# Designing a minibinder against a DUF1819 protein

The target is a DUF1819 domain-containing protein from Empedobacter.

Target sequence: MGKYSKDYKFSLTAGALLLDEMILVNQWLLDNEVSIDKFQLEVLGKDRLKTSKREFAEIKIRINSLSEVERLFLSETTMENKKLICYLSCIRSYRIFREFIDDILIDKLSIFDFNVTDYDYQKFFNDKADQNAKIEQLAQSTKDKVKQVTFRILTQAGLLDDQKNRTIIKPFLDFSIQGLLSADDLKYLLQ

Starting binder sequence: MSKRRRLLIELYILLIEQTAKNIEERIKSAEEAGGFTDEDIKKIKQLAEAIMEYIKELKEAMK

Backbone model:
């Protein structure tokens, strides 16, 4: 569990899965053999990637949640596996997002319920707010954005069909990603 | 050798090891269940094929 952040961080609202950004930044770091700490947005050129400072701060956190072998895998693997690795970086980086999968998605699958309702999300969020003053004290706009981005990440990663129907999809995992990931990581991929 | 090449070698060694462990676990599970189904045999064959592909990729990375 050391690789899963224990902090409640709401900065995920800066951007959803950030798939294209994660792929491009990770590839540049591998090609130039440098750490993300030495990376500056200016080296990518503004025409290739429009990334705000806010979004880049999140890309840095998410890349740092991945091992060097996982970052190589992100570079070399299929597009479907790239989505799942970026999703896993969100699971590792954002406790509020990870707990939504734990408390809602995994629970619903255990009873063969594949629909996520507004009530499910509202109950989840209210329970967390009751247990944590920082969550309770968030501005309503932030609470709304956390919800929006949570469903957008899940949809972009292929774990929901879309943000409106919210039907849970168990992803297909080929043997390469199964071999790469721990049992805890595979749990968050609904396996 | 380059960092990328070293990481490729590391990745494919990891994949080979984990896939072999997956075969062992499936064999143990089938023995505990009283025998092998057709699906068990199909999956074991697919895992063995994956190992051979990873060995090919490992050899290429070691060139």
């Amino acid at each position: 569990m050391g690789k899963y952040s224990k902090d409640y961080k709401f900065s995920l609202t800066a951007g959803a899965l950030l798939l294209d950004e994660m792929i491009l930044v990770n590839q540049w770091l591998l090609d130039n053999e440098v750490s993300i700490d030495k990376f500056q947005l200016e080296v990518l050129g503004k025409d290739r990637l429009k990334t705000s400072k806010r979004e880049f701060a999140e890309i840095k956190i998410r890349i740092n949640s991945l091992s060097e072998v996982e970052r190589l895998f992100l570079s070399e693997t299929t597009m479907e596996n790239k989505k799942l690795i970026c999703y896993l970086s969100c699971i590792r980086s954002y406790r509020i997002f990870r707990e939504f999968i734990d408390d809602i998605l995994i629970d619903k699958l255990s009873i063969f319920d594949f629909n996520v309702t507004d009530y499910d999300y509202q109950k989840f969020f209210n329970d967390k707010a009751d247990q944590n003053a920082k969550i309770e004290q968030l501005a309503q706009s932030t609470k709304d954005k956390v919800k929006q981005v949570t469903f957008r990440i899940l949809t972009q990663a292929g774990l929901l069909d879309d943000q409106k129907n919210r039907t849970i999809i168990k992803p297909f995992l080929d043997f390469s990603i199964q071999g790469l990931l721990s049992a805890d990581d595979l749990k968050y991929l609904l396996q | 050798m380059s960092k990328r090449r070293r990481l490729l070698i590391e990745l494919y060694i990891l994949l080979i090891e984990q896939t072999a462990k997956n075969i062992e676990e499936r064999i143990k599970s089938a023995e505990e269940a009283g025998g092998f189904t057709d699906e068990d045999i199909k999956k074991i064959k697919q895992l063995a094929e994956a190992i051979m592909e990873y060995i090919k990729e490992l050899k290429e990375a070691m060139k």

Every structure and binding effect described here is computed, and none has been measured.

## Along the binder's first helix

What does tyrosine in place of Leu15 do to the binder's predicted affinity? It lowers it sharply. Leu15, in the first helix, rests against the target's Ser176 and Gly179, whereas the tyrosine variant cannot be placed reliably on the target. A glycine lets a neighbouring helix come very close, so there may be too little room for a large ring. The starting design remains the best so far.

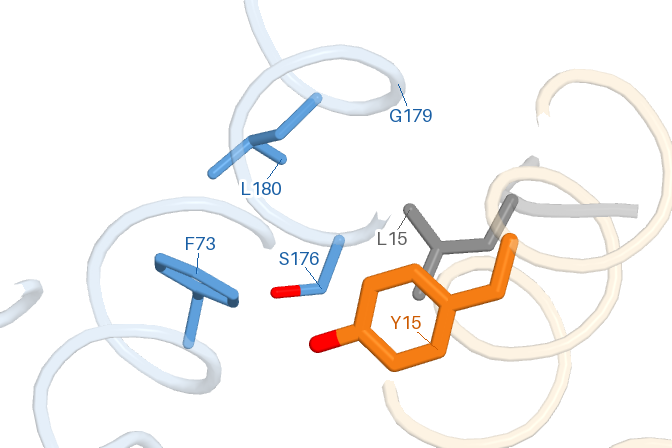
Tyrosine in place of Leu15 near Phe73, Ser176, Gly179 and Leu180, with the old side chain gray, the new one orange and the target's residues blue. Dashes in these pictures mark polar contacts in a single prediction; the discussion ignores those that don't recur across predictions.

With lysine in place of Leu8, is the binder predicted to become less sticky toward the target? No, it becomes stickier. Leu8 lies against the target's Leu72 and Glu76. Lysine keeps both contacts and adds a salt bridge to Glu76, while the binder's Tyr54 settles against the target's Ser176. Lysine probably suits this mixed surface because its carbon chain can cover the leucine while its positive tip meets the acid. The replacement is carried forward.

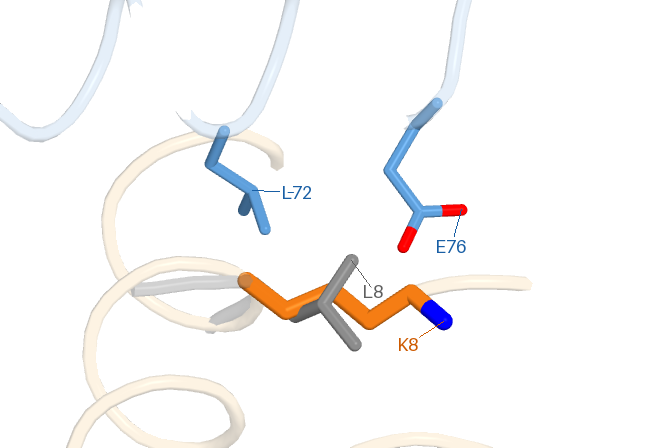
Lysine in place of Leu8, beside the target's Leu72 and Glu76.

Do histidine in place of Ser2 and asparagine in place of Arg4 strengthen predicted binding? No, binding gets weaker. Position 2, in the opening loop, only grazes the target's Glu33 with either side chain. Arg4, in the best design so far, forms salt bridges with the target's Asp31 and Glu76, hydrogen bonds to Ser75 and leans on Leu72. The short, neutral asparagine trades all this for contact with the target's Leu30 and a hydrogen bond to its backbone. The lost network is the likelier cause, although this step does not separate the replacements. Neither is kept.

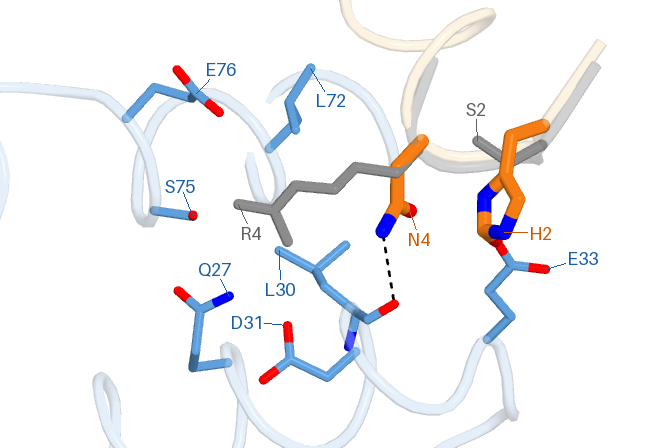
Histidine in place of Ser2 and asparagine in place of Arg4, with target residues including Leu30, Asp31, Glu33, Ser75 and Glu76.

## The binder's second helix

What does glutamine in place of Tyr54 do to predicted affinity? It causes a steep fall. Tyr54, in the second helix, presses against the target's Ser176 and hydrogen bonds to its backbone. With glutamine, no dependable binding arrangement emerges. Glutamine can also donate hydrogen bonds, so the result suggests that the broad ring is what counts here. Tyrosine stays for the next step.

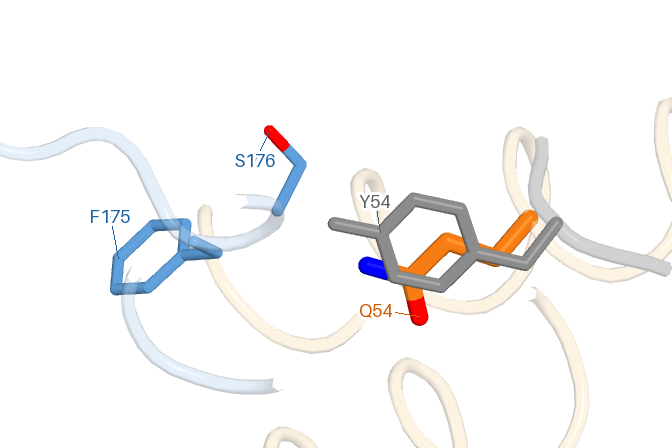
Glutamine in place of Tyr54, near the target's Phe175 and Ser176.

Does phenylalanine in place of Tyr54 make the binder less sticky in the prediction? No, it makes it stickier. Removing the hydroxyl gives up the backbone hydrogen bond, but the ring now touches the target's Phe175 as well as Ser176. The binder's Leu15 also gains contact with the target's Leu180. Closer nonpolar packing appears to be worth more than the hydrogen bond. This variant becomes the best design so far.

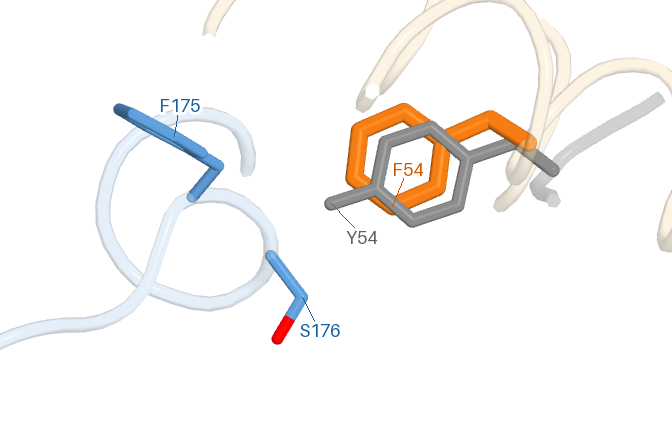
Phenylalanine in place of Tyr54, beside the target's Phe175 and Ser176.

Do phenylalanine in place of Leu47 and tyrosine in place of Phe54 strengthen predicted binding? No, binding gets much weaker. Position 47, also in the second helix, touches the target's Phe175 with either side chain. The restored tyrosine hydrogen bonds to the backbone of Phe175 and Ser176 but lacks the phenylalanine's packing against them. That agrees with the previous step, though this pair alone cannot show how the loss is shared. Both replacements are dropped.

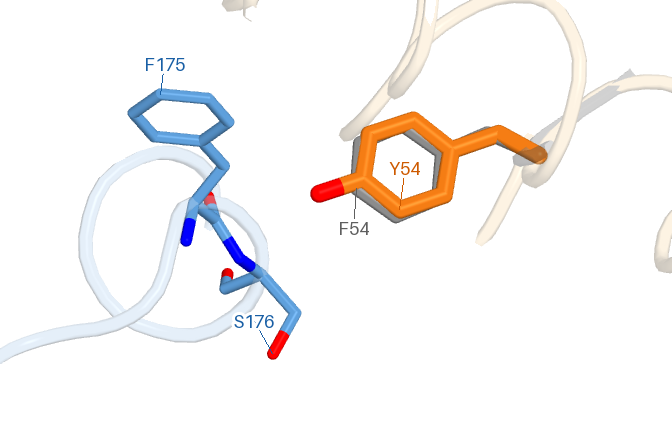
Tyrosine in place of Phe54, with the target's Phe175 and Ser176.

## The N-terminal part of the binder

What do phenylalanine in place of Leu7 and glutamate in place of Leu11 do to predicted affinity? They lower it greatly. Leu7 lies against the target's Glu68 and Leu72, and Leu11, a turn further along, covers Val69, Leu72 and Phe73. The variant has no trustworthy bound position, so its contacts are unknown. Burying a negative charge on that greasy patch would plausibly be costly, but the ring at position 7 could contribute too. Both leucines stay.

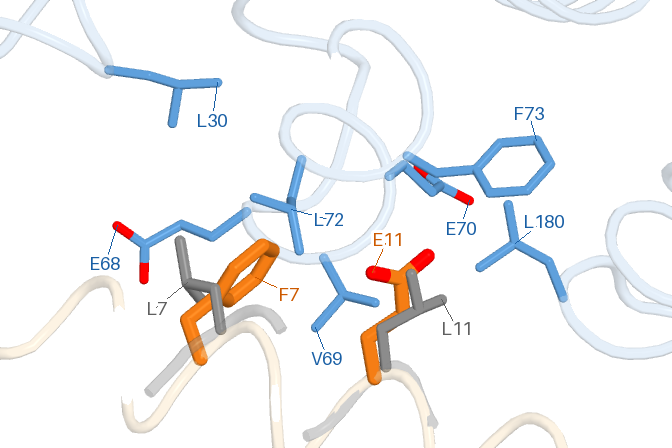
Phenylalanine in place of Leu7 and glutamate in place of Leu11, overlaid on the earlier design's pose near the target's Glu68, Val69, Leu72 and Phe73.

With lysine in place of Ser2, is the binder expected to be less sticky? No, it is about equally sticky. Like serine, lysine merely brushes the target's Glu33, and no salt bridge forms. The binder's Met1 picks up contacts with the target's Asp31 and Glu33 without evident benefit. This loop position may be too exposed for an opposite charge to help, and Ser2 is retained.

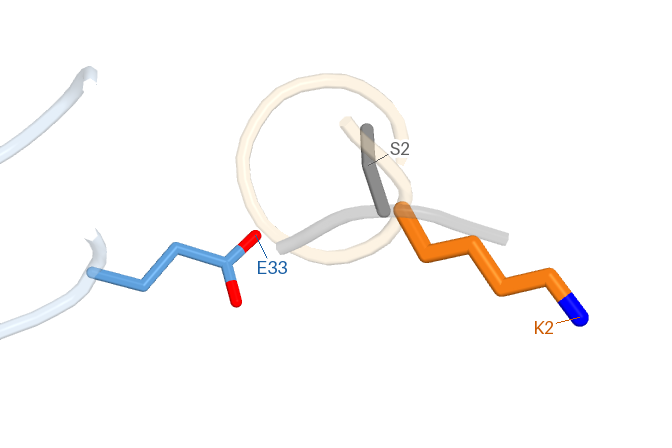
Lysine in place of Ser2, near the target's Glu33.

## Around the target's Phe175 and Ser176

Does valine in place of Phe54 strengthen predicted binding? No, it weakens it severely. Valine still touches the target's Phe175 but no longer reaches Ser176. Elsewhere, the binder's Lys3, Leu15 and Gln46 lose their packing against the target's Glu33, Leu180 and Phe175, respectively. A small branched side chain seems unable to fill the ring's space, loosening the wider fit. Phe54 stays.

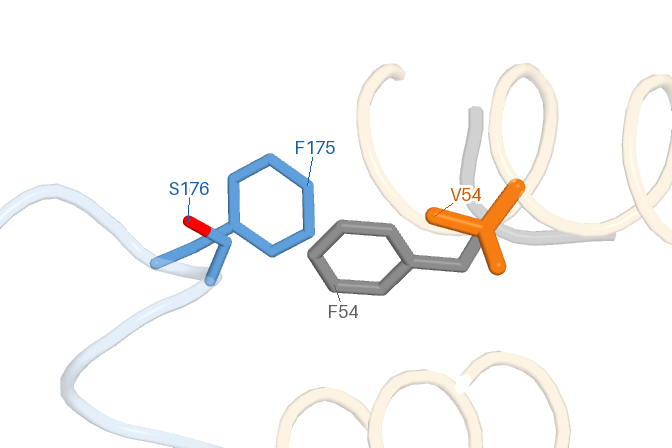
Valine in place of Phe54, beside the target's Phe175 and Ser176.

What do valine in place of Leu15 and threonine in place of Ala50 do to predicted affinity? They reduce it drastically. Leu15 now spans the target's Ser176, Gly179 and Leu180, while Ala50 in the second helix sits against Phe175. The variant yields no convincing complex. Valine may be too short and threonine too bulky, and both branch close to the backbone, which helices tend to disfavor. Their effects cannot be told apart, and neither is kept.

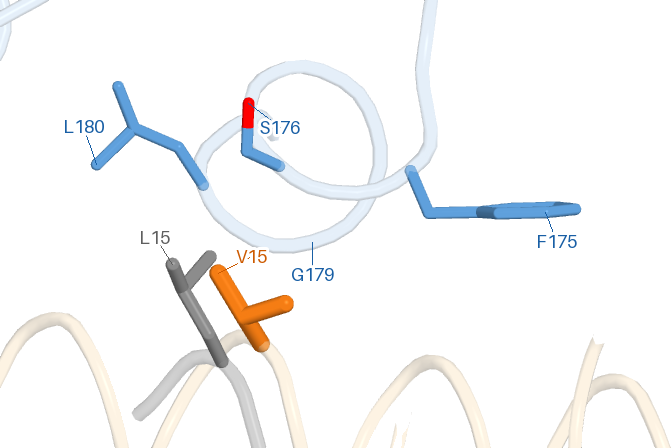
Valine in place of Leu15, near the target's Phe175, Ser176, Gly179 and Leu180.

With only phenylalanine in place of Leu47, does predicted stickiness fall? No, it stays about level. Both side chains rest on the target's Phe175, and the ring finds no additional partner. This points to the tyrosine at position 54, alone or in combination with Phe47, as the source of the earlier pair's large loss. With nothing gained, Leu47 remains.

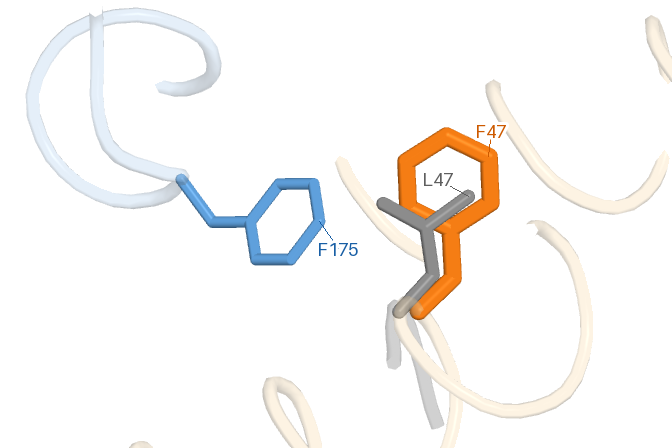
Phenylalanine in place of Leu47, beside the target's Phe175.

Does methionine in place of Phe54 strengthen predicted binding? No, binding gets far weaker. Methionine touches the target's Ser176 but loses Phe175, and the binder shifts. Its Lys3 loses the salt bridge to the target's Glu68, its Arg4 loses Asp31 and Ser75, and its Glu10 comes close to the like-charged Glu68. New contacts from Lys3 to the target's Asp31 backbone and from Leu14 to Val69 evidently do not compensate. Taken with glutamine and valine, this suggests that position 54 needs a rigid, flat ring as well as nonpolar character. Phe54 is kept.

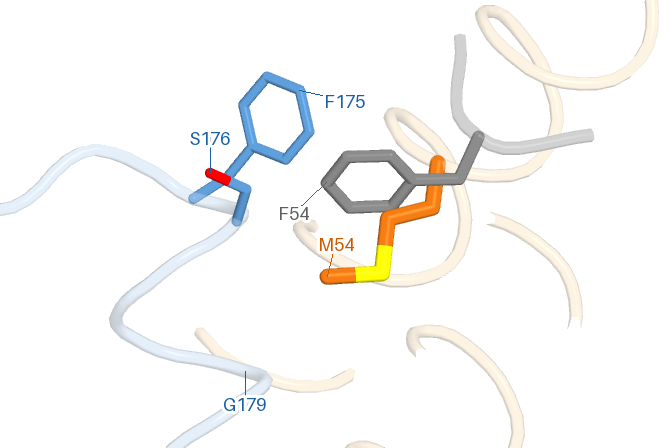
Methionine in place of Phe54, with the target's Phe175, Ser176 and Gly179.

## The edges of the interface

What do asparagine in place of Gln18 and arginine in place of Asn22 do to predicted affinity? They raise it. Both sit late in the first helix. Gln18 simply rests on the target's Gly179, whereas asparagine also hydrogen bonds to its backbone. Asn22 has no lasting contact, but the longer arginine reaches the target's Gln178, lying against it and forming a hydrogen bond. These side chain lengths seem better matched to the polar rim, though neither can be credited separately. Both are carried forward.

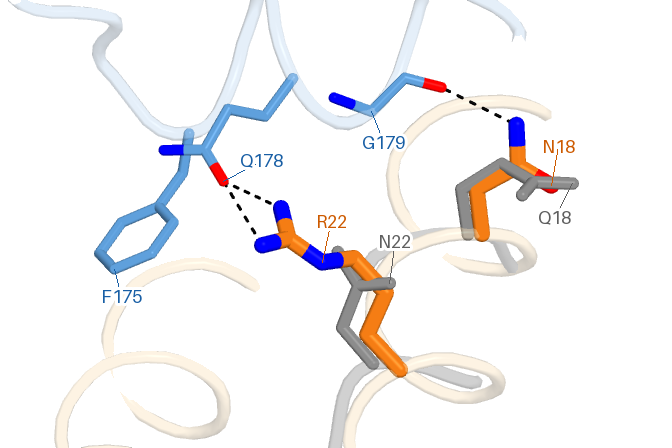
Asparagine in place of Gln18 and arginine in place of Asn22, near the target's Phe175, Gln178 and Gly179.

Is the binder predicted to lose stickiness with tyrosine in place of Lys3? No, it holds about steady. Lys3, at the start of the first helix, forms a salt bridge with the target's Glu68 and meets Glu33 through packing and a backbone hydrogen bond. Tyrosine lies against the target's Leu30, Glu33 and Glu68 and hydrogen bonds to Glu68. The broader contact apparently offsets the lost charge pair, and Lys3 is left in place.

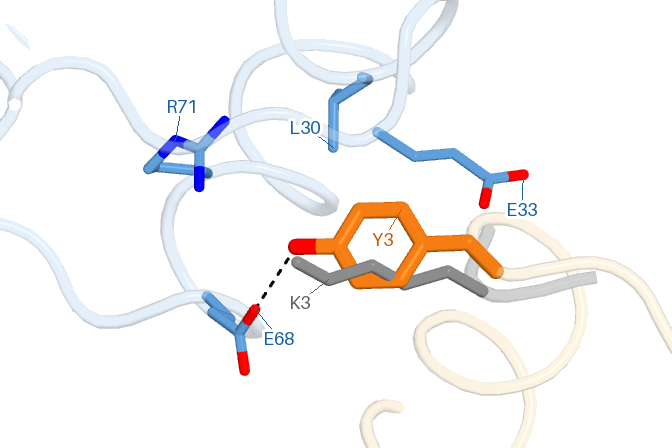
Tyrosine in place of Lys3, with the target's Leu30, Glu33, Glu68 and Arg71.

Do lysine in place of Arg4 and phenylalanine in place of Leu7 strengthen predicted binding? No, binding gets weaker. Lysine keeps the salt bridge to the target's Asp31 but loses Glu76, Ser75 and Leu72, perhaps because it lacks arginine's broad, forked tip. Phenylalanine keeps the contacts with the target's Glu68 and Leu72 and adds Leu30, while the binder's Lys3 loses its salt bridge to Glu68. Either replacement could be responsible, and both are dropped. Since Phe7 still allows a complex here, Glu11 becomes the stronger suspect in the earlier pair.

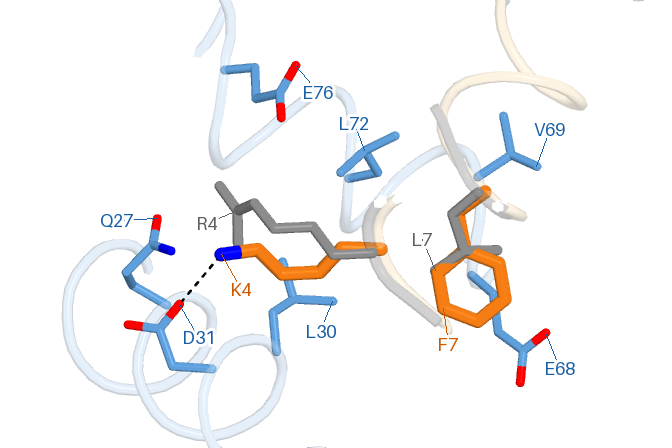
Lysine in place of Arg4 and phenylalanine in place of Leu7, with target residues including Leu30, Asp31, Glu68, Leu72 and Glu76.

## What this target wants

The best design overall carries Lys8, Asn18, Arg22 and Phe54. It is predicted to bind far better than the starting design, with a confidently modelled interface.

Final binder sequence: MSKRRRLKIELYILLIENTAKRIEERIKSAEEAGGFTDEDIKKIKQLAEAIMEFIKELKEAMK

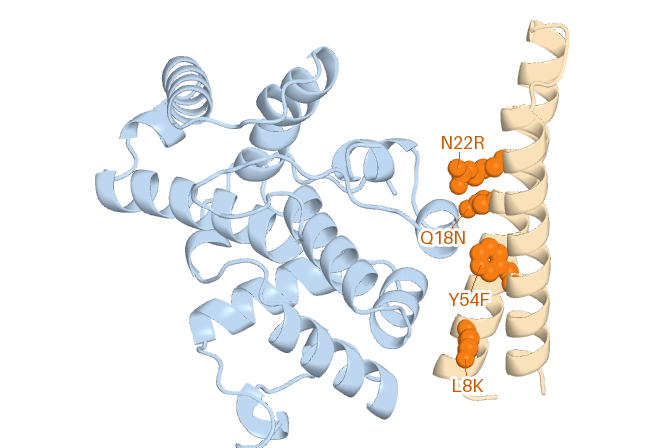
The whole final complex, with the target pale blue, the binder pale orange and the side chains that differ from the start shown as orange spheres.

The predictions favor a closely fitted nonpolar centre. The binder's Leu7 and Leu11 cover the target's patch around Val69, Leu72 and Phe73, and Leu15 fits against Ser176, Gly179 and Leu180. In the second helix, Gln46, Leu47, Ala50 and Phe54 gather around the target's Phe175. Position 54 does best with phenylalanine, while position 47 accepts leucine or phenylalanine.

Around that centre, the predictions favor long positive side chains facing the target's acids: Arg4 for Asp31 and Glu76, and Lys8 for Glu76. At the other edge, Asn18 and Arg22 together supply hydrogen bonds to the target's Gly179 and Gln178. Position 2 makes little difference as serine or lysine, and position 3 as lysine or tyrosine.

The predictions argue against a non-aromatic side chain at position 54 and tyrosine at position 15. Less certainly, because these were tested only in pairs, they also discourage giving up Arg4, placing a charge at position 11, or putting branched residues at positions 15 and 50 together.